# Side-chain swaps in a minibinder against an ATP-grasp domain protein

A lysine near the end of a target helix stood out in this site, meeting the starting binder through a salt bridge, a hydrogen bond and nonpolar packing at once. It belongs to an ATP-grasp domain-containing protein from Flavobacteriaceae.

Target sequence: MNEDGKLKTYETVEMEFNPNSNQVEFVISPANVSEEININAKKIASELAKKINLVGLLAVEMFLTSDKKILINEIAPRPHNSGHFSIDACSTSQFKQHINSIMNYELGETSHEKCAIMINLVGEENHNGKVKYENIDFIKNQNDVFIHLYGKKITRPNRKMGHVTVICDNFVEAYKKAKEIKNTIKVKSC

Starting minibinder, 64 residues: GAAEDEARYAAMTLRELAELLIDKIRTSDDAAEIFRIAGELLRRRRRGESDEDDRRWHDNVVRQ

Predicted complex (target, then binder):
């Protein structure tokens, strides 16, 4: 970020949750919302960043209510799980952008051309101990699928151990592949 | 002050507090006030309060 307080926004993302576990199943970029809602969401986030004199990255979790109002649930002045898709989908990841901002370097582009869907790799229920990733080879050699393992040696139920990002031109294709990956890769203990 | 604000926020519904946050982002120059409201929202949602029919999404913003 330069001294003029310039800012950039990544695409609005949609988080889909498992209703039974209250866990994030998918992070989808761009969110399936109207252009009006997308513009207003970005405006609220930008206004907030200015008001708090943000240096670095800001993640703003929002709700769209049934009567079409945009409200804030949570703010996080740091890189966030909702932005992990940017590692593979954008020319400038949220992490590089965070450093660019703090170091007062020119901000990189935040746009992306293709649909991106991120899946968290979380520890399976009843699995505590040294991690073992089952079926990870399933996605080996796929050009549109990117795996990131965090190097954590011990898994626990619902512990975030890594993520996978699917990047495709077509949302339906991306979503189908993301569901297949989620159902196939398992994070277990030895 | 902060003590009076805490009592005021406690008397508000989750929806009223969320709407106050949006209003204060637009009208207040007091970052501490904005963080206090956001903190109260977070505390209530962690206690299991929520609006039905809500969809969640994030915007990631960078500013220097």
């Amino acid at each position: 970020m330069n001294e003029d307080g310039k800012l950039k926004t990544y695409e609005t993302v949609e988080m889909e949750f498992n209703p039974n576990s209250n866990q994030v199943e998918f992070v989808i970029s761009p969110a399936n919302v109207s252009e009006e809602i997308n513009i207003n969401a970005k405006k609220i986030a930008s206004e907030l960043a200015k008001k708090i004199n943000l240096v670095g990255l800001l993640a703003v979790e929002m709700f769209l209510t049934s009567d079409k109002k945009i409200l804030i649930n949570e703010i996080a002045p740091r890189p966030h799980n909702s932005g992990h898709f940017s590692i593979d989908a954008c020319s400038t990841s949220q992490f590089k952008q965070h450093i660019n901002s703090i170091m007062n370097y020119e901000l990189g582009e935040t746009s992306h051309e293709k649909c991106a869907i991120m899946i968290n790799l979380v520890g399976e229920e009843n699995h505590n101990g040294k991690v073992k990733y089952e079926n990870i080879d399933f996605i080996k050699n796929q050009n549109d699928v990117f795996i990131h393992l965090y190097g954590k040696k011990i898994t626990r139920p619902n512990r975030k151990m890594g993520h996978v990002t699917v990047i495709c031109d077509n949302f339906v294709e991306a979503y189908k592949k993301a569901k297949e990956i989620k159902n196939t890769i398992k994070v277990k203990s030895c | 002050g902060a003590a009076e604000d805490e009592a005021r926020y406690a008397a508000m519904t989750l929806r009223e507090l969320a709407e106050l946050l949006i209003d204060k982002i637009r009208t207040s120059d007091d970052a501490a006030e904005i963080f206090r409201i956001a903190g109260e929202l977070l505390r209530r949602r962690r206690r299991g309060e929520s609006d039905e029919d809500d969809r969640r999404w994030h915007d990631n913003v960078v500013r220097q």

That lysine, target Lys51, met the loop between the binder's second and third helices. These helices covered a hydrophobic surface that included target Ile44, Leu48, Leu71, Ile72 and Ile75, while the binder's C-terminal strand paired with target strands on both sides.

Every structure and outcome here reflects how a prediction model saw the interface, and none was measured in a laboratory. Each variant was made from the running best and compared with it.

## Arg55Thr and Gln64Tyr

Binder Arg55, at the start of the strand, grazed target Asn32, Leu64 and their neighbors, and the terminal Gln64 rested on target Leu107. Predicted affinity held level, and neither swap was kept. Thr55 found no steady partner, while Tyr64 lay against target Ala45, apparently trading one contact for another.

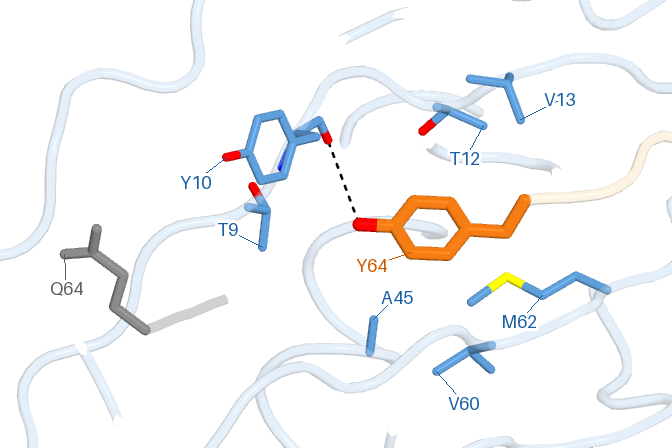
Gln64Tyr, with the old binder laid onto the new pose, showing the old side chain in gray, the new in orange and target residues including Thr9, Ala45 and Val60 in blue. These views use one predicted model apiece and draw its polar contacts as dashes; the text follows the consensus of the predictions, so the two can differ.

## His58Leu and Asn60Asp

Midway along the binder strand, His58 hydrogen-bonded to target Glu61 and Ser82 and packed against Met15 and His80; binder Asn60 paired with target Tyr10. With both replaced, predicted affinity fell. The variant could not be placed reliably. Losing histidine's polar bonds or adding a charge within the sheet might each have been responsible.

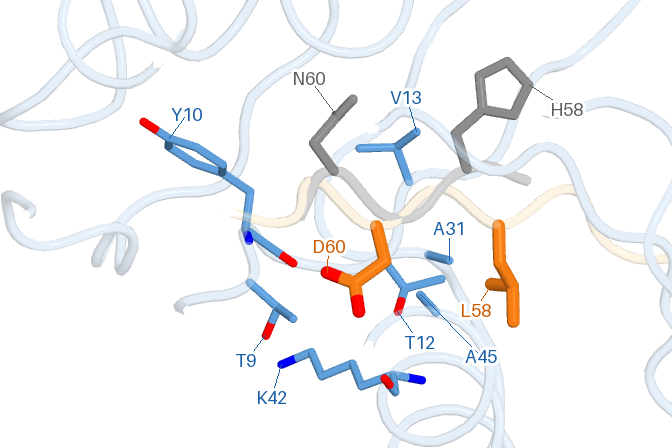
His58Leu and Asn60Asp, laid onto the earlier design's pose, with target Tyr10, Thr12 and Val13.

## Glu19Lys and Asp53Gly

Binder Glu19, in the second helix, formed a salt bridge with target Lys69, and loop residue Asp53 brushed target Leu64 and Ser66. This pair lowered predicted affinity and left the binding geometry uncertain. Lysine facing lysine could have been repulsive, although glycine may also have loosened the loop.

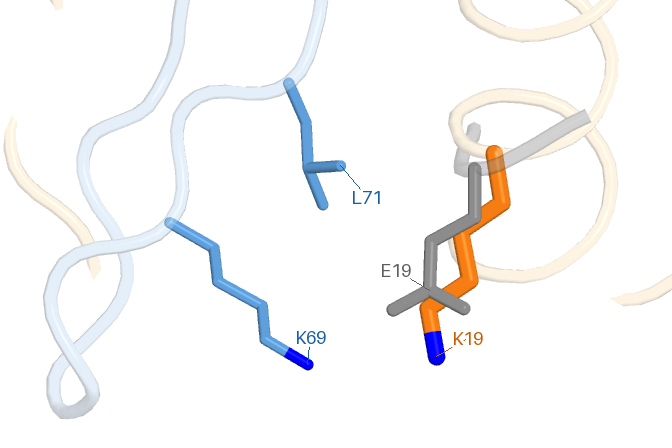
Glu19Lys beside target Lys69 and Leu71.

## Trp57Leu

Trp57 of the binder strand paired with target Met62 and spread its ring among Thr12, Phe63, Leu64 and Ile70. Predicted affinity rose sharply, and the variant became the running best.

Leu57 kept the backbone pairing and touched target Thr12, Glu14 and Leu64. Nearby, binder Asp54 and Arg55 gained packing against target Leu64. The smaller side chain probably let this end of the strand settle closer than the bulky indole had allowed.

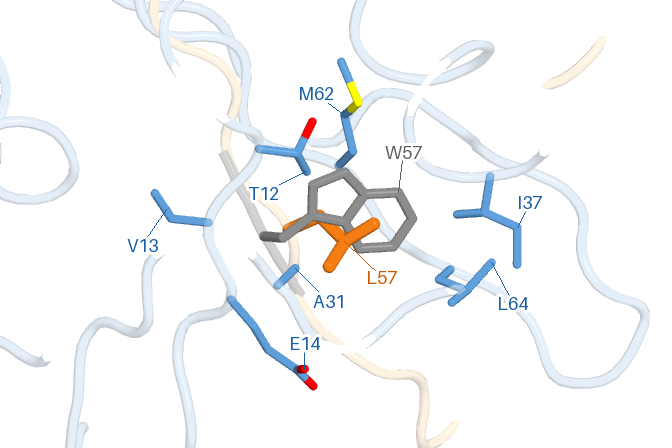
Trp57Leu among target Thr12, Glu14, Met62 and Leu64.

## Arg56Phe

The adjacent binder residue, Arg56, paired with target Met15 and lay against Phe17 and Phe63. The swap made little difference to predicted affinity and was dropped. Phe56 preserved the pairing and contacted target Phe17, Glu61 and Asn73, suggesting that a ring served about as well as arginine's long chain.

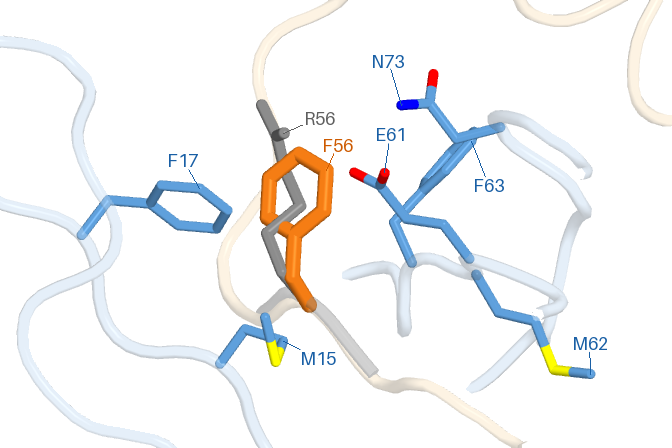
Arg56Phe with target Met15, Phe17, Glu61 and Phe63.

## Ser28Trp

In the loop between the binder helices, Ser28 hydrogen-bonded through its backbone to target Lys51. A steep fall in predicted affinity followed, with no dependable model of the complex. Because the bond did not require serine's hydroxyl, the likelier cause was that tryptophan crowded or reshaped the turn.

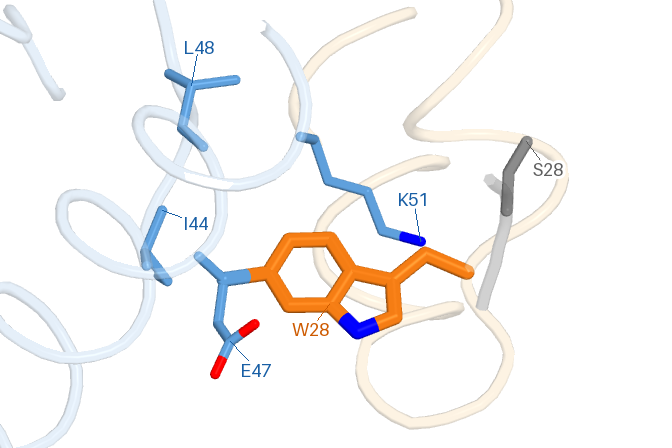
Ser28Trp near target Glu47, Leu48 and Lys51.

## Arg55Leu

In the running best, binder Arg55 formed a salt bridge with target Glu14 and hydrogen-bonded to the backbones of Asn32 and Leu64. Predicted affinity was essentially unchanged, so arginine stayed. Leu55 lost the side-chain polar bonds but retained the Leu64 pairing and packed against Glu14 and Leu64, which seemed sufficient.

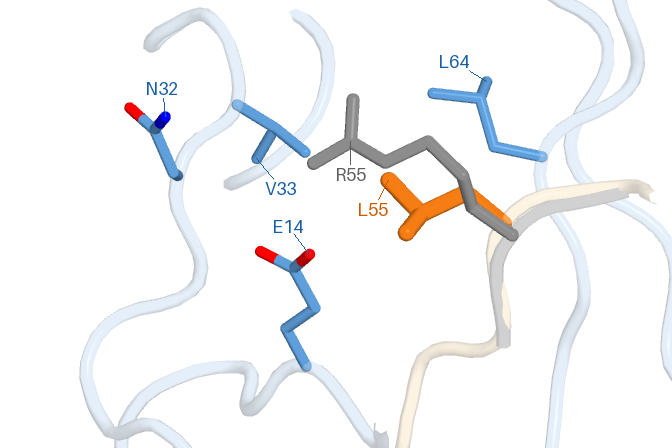
Arg55Leu with target Glu14, Asn32 and Leu64.

## Arg63Phe

At the far end of the strand, binder Arg63 lay along target Leu7, Ala49, Lys50 and Leu54, donating a hydrogen bond to the Leu54 backbone. Phenylalanine left predicted affinity about where it was and was not adopted. It covered the same residues plus Lys6 and Asn53, so broader packing may have offset the missing bond.

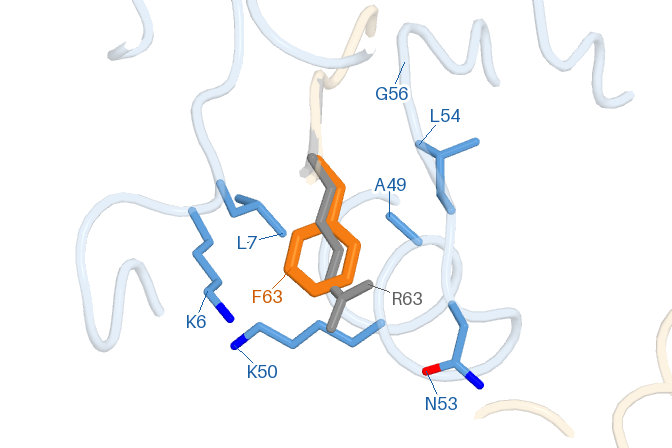
Arg63Phe among target Leu7, Ala49, Lys50 and Leu54.

## Asp54Tyr

Binder Asp54, in the loop leading into the strand, sat against target Phe63, Leu64 and Thr65. Here predicted affinity rose, and Tyr54 joined Leu57 in the running best. Tyrosine touched the same residues, so the contacts alone did not explain the gain. An aromatic ring plausibly suited this largely nonpolar patch better than a carboxylate, which is costly to remove from water.

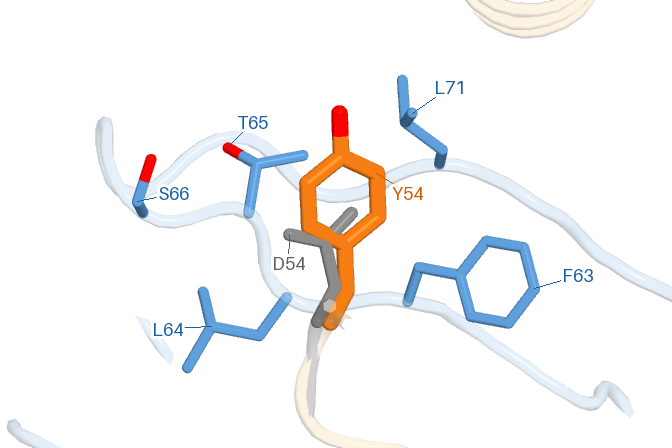
Asp54Tyr beside target Phe63, Leu64 and Thr65.

## Glu19Tyr and Arg63Ser

Binder Glu19 now only skimmed target Leu71, whereas Arg63 had added a salt bridge with target Glu3 to its packing. Predicted affinity fell a long way. Tyr19 leaned on Leu71, and Ser63 kept the backbone bonds but no longer reached target Glu3, Ala49 or Lys50. That lost reach was a plausible cause, though binder Ile22, Arg26 and Arg45 also lost contacts.

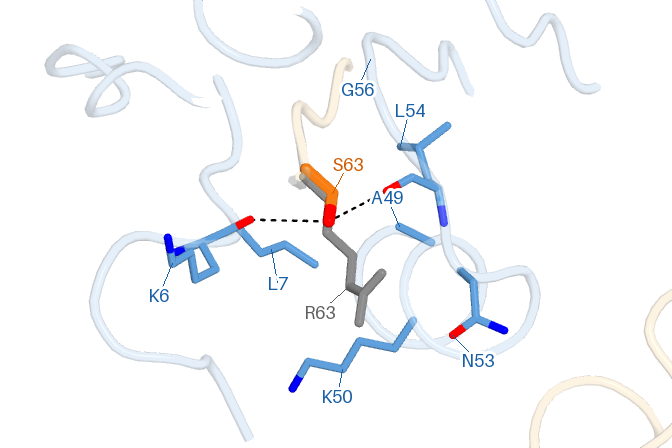
Arg63Ser with target Leu7, Ala49, Lys50 and Leu54.

## Ala18Leu

Ala18, in the binder's second helix, rested on target Leu71. Enlarging it brought predicted affinity down. Leu18 reached target Phe63 as well, but binder Arg45 lost its hydrogen bonds to the target backbone, and binder Arg15 came near the like-charged target Lys69. The extra bulk may have shifted a closely fitted helix.

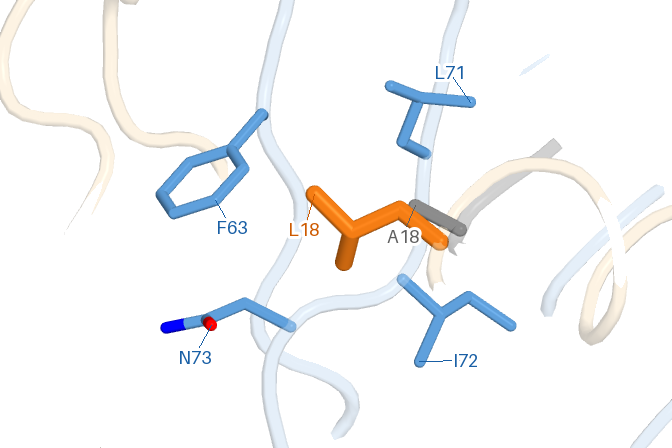
Ala18Leu near target Phe63, Leu71 and Ile72.

## Arg45Lys

From the binder's third helix, Arg45 hydrogen-bonded to the backbones of target Ile72 and Asn73 and to the Asn73 side chain. Predicted affinity fell despite the conserved charge. Lys45 exchanged those bonds for salt bridges with target Glu61 and Glu74. Charge alone apparently could not replace the fit of arginine's broad, flat end group.

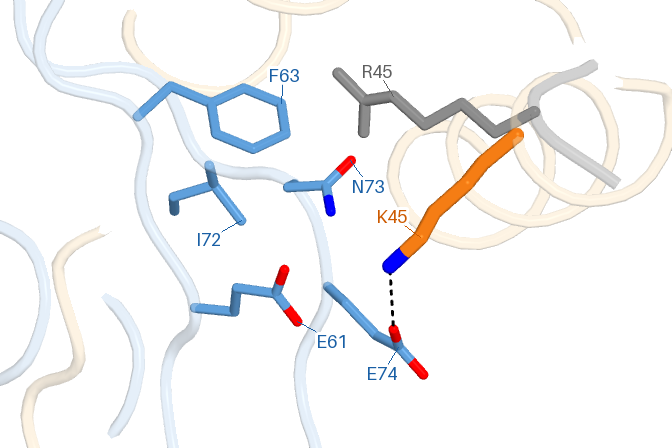
Arg45Lys with target Glu61, Ile72, Asn73 and Glu74.

## Leu41Lys and Arg55Glu

Binder Leu41, in the third helix, made only glancing contact with target Ile72, while Arg55 held its salt bridge to target Glu14. The fall in predicted affinity was large, and no trustworthy pose emerged. Since Arg55Leu had been tolerated, losing the bridge seemed an insufficient explanation. Repulsion from Glu14, a new charge near Ile72, or both could have contributed.

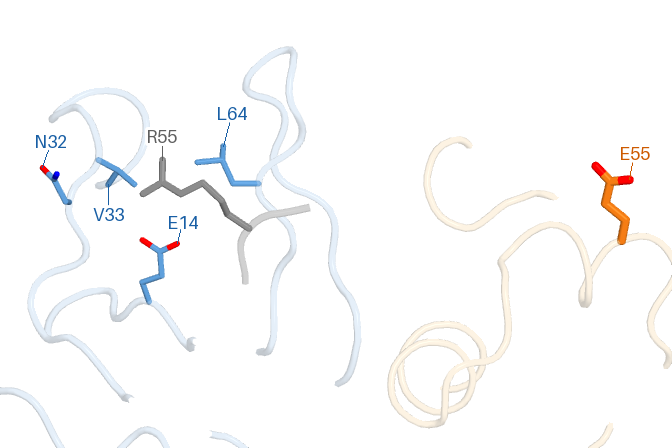
Arg55Glu, laid onto the earlier design's pose, with target Glu14, Asn32 and Leu64.

## Glu19Met and Arg63Ser

Binder Glu19 lay at the fringe of target Leu71, and Arg63 reached target Glu3, Leu7, Ala49, Lys50 and Leu54. Predicted affinity dropped heavily. Met19 scarcely engaged the target, and Ser63 again gave up Glu3, Ala49 and Lys50. The repeated loss pointed toward the shared serine, although that swap was never tested alone.

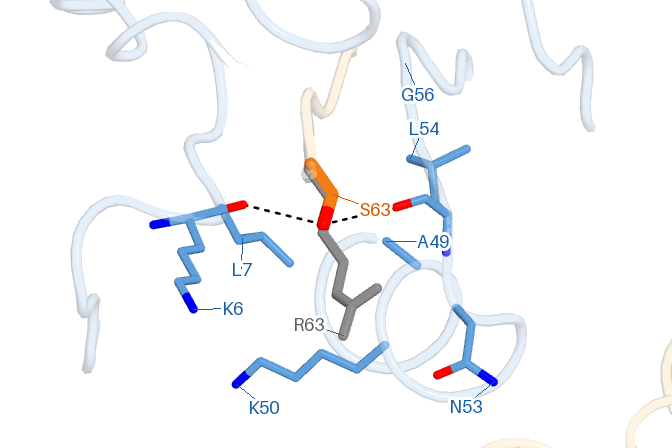
Arg63Ser among target Lys6, Leu7, Ala49 and Lys50.

## Arg26Tyr and Asn60Ala

Binder Arg26, in the second helix, made a salt bridge with target Glu47 and a hydrogen bond to Asn40. On the strand, Asn60 paired with target Tyr10 and hydrogen-bonded to Ser82. Together the swaps raised predicted affinity, and both entered the running best.

Tyr26 lay across target Lys43, Ile44 and Glu47, while Ala60 kept the Tyr10 contacts without the Ser82 bond. The gain could have come from the ring covering the target helix or from an easier fit of the strand.

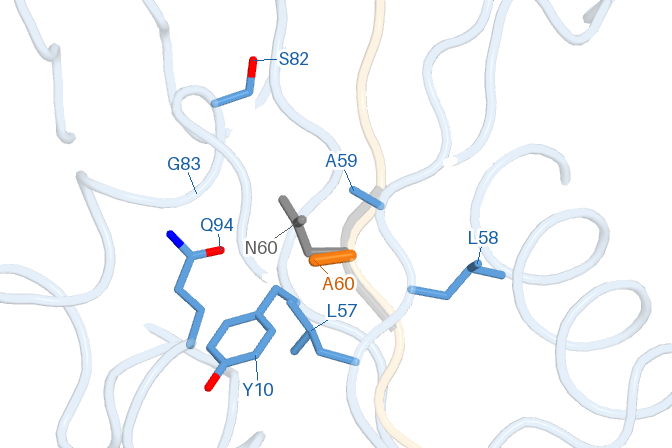
Asn60Ala with target Tyr10, Leu57 and Ser82.

## Ser28Tyr and Phe35Ile

The backbone of binder Ser28 engaged target Lys51, and Phe35, in the third helix, packed against target Ile52 and Ile75. Predicted affinity fell steeply, and the binder's placement became unreliable. The result echoed Ser28Trp, suggesting again that the turn disfavored large rings, but reduced packing at position 35 may have contributed.

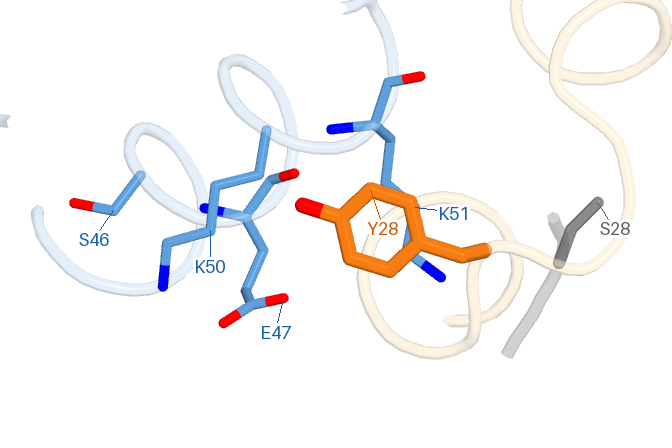
Ser28Tyr, laid onto the earlier design's pose, near target Glu47, Lys50 and Lys51.

## Arg45Tyr and Asp59Val

Binder Arg45 touched target Phe63 and bonded to the backbones of Ile72 and Asn73. Strand residue Asp59 hydrogen-bonded to target Thr12 and contacted Ala41 and Met62. No clear change in predicted affinity resulted, and the running best stood.

Tyr45 kept the packing without the hydrogen bonds. Val59 lost the Thr12 bond but added contacts with target Thr9, Lys42 and Ala45. Both swaps may have been neutral, or their effects may have cancelled.

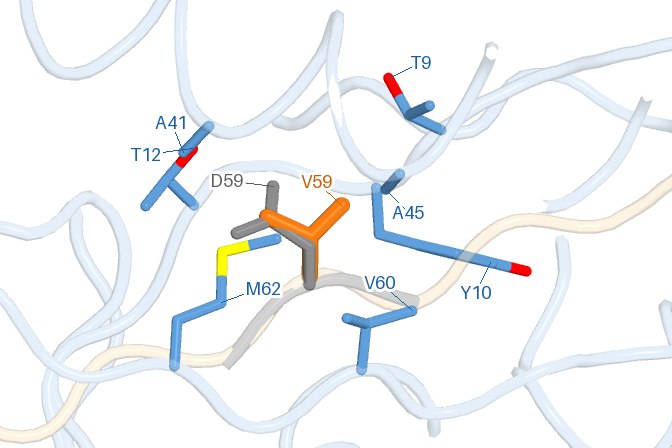
Asp59Val among target Thr9, Thr12, Ala41 and Ala45.

## Tyr26Asp

Binder Tyr26 covered Lys43, Ile44 and Glu47 on the target helix. With aspartate there, predicted affinity fell. Asp26 lost that packing and only grazed target Lys51. It was probably too short to span the gap, and its charge was poorly matched to Glu47.

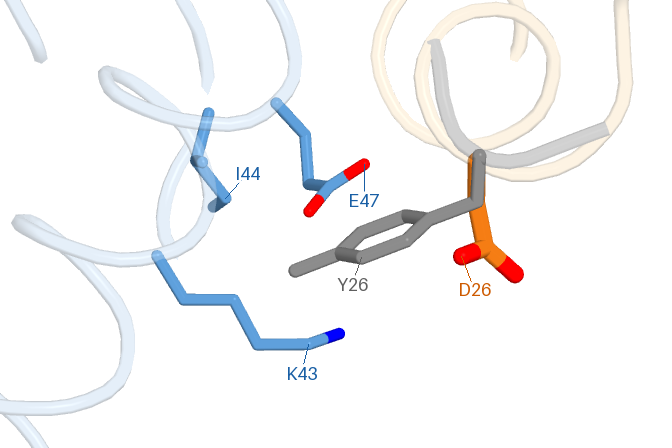
Tyr26Asp beside target Lys43, Ile44 and Glu47.

## The design with Arg26Tyr, Asp54Tyr, Trp57Leu and Asn60Ala

The best design overall carried these four swaps, and its predicted affinity was far above that of the starting binder.

Final sequence: GAAEDEARYAAMTLRELAELLIDKIYTSDDAAEIFRIAGELLRRRRRGESDEDYRRLHDAVVRQ

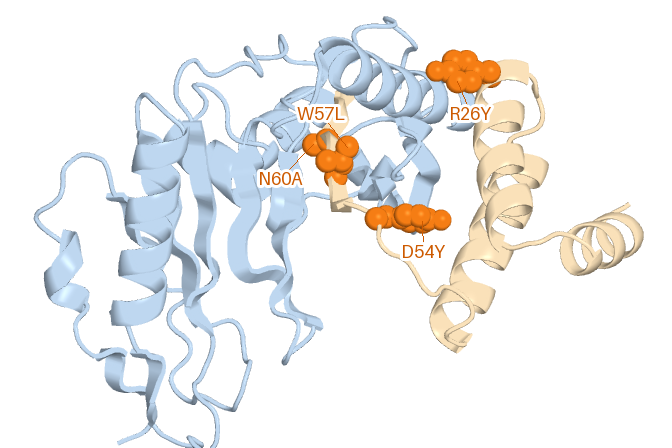
The whole final complex, with the target in pale blue, the binder in pale orange and side chains that differ from the start as orange spheres.

The predictions favored a binder whose strand, residues 55 to 63, paired with the target's backbone on both sides. They preferred leucine to tryptophan at binder position 57 and tyrosine to aspartate at 54. Alanine sufficed at 60, and His58 was retained, though never tested alone. Position 63 appeared to need a large side chain, arginine or phenylalanine, that reached target Ala49 and Lys50. Positions 55 and 56 accepted suitable nonpolar replacements for arginine.

On the binder helices, Leu21, Ile22, Ile25 and Phe35 supplied the modelled hydrophobic contact, with Ser28, Asp29 and Ile34 holding target Lys51. The favored residues around them were a small alanine at 18, tyrosine at 26 and arginine over lysine at 45.

The predictions argued against added bulk at binder positions 18 and 28, and against aspartate at 26. Paired swaps also cast doubt on serine at 63 and on like charges facing target Glu14 or Lys69. Overall, they rewarded side chains sized to the local surface, while extra contacts or salt bridges did not reliably raise predicted affinity.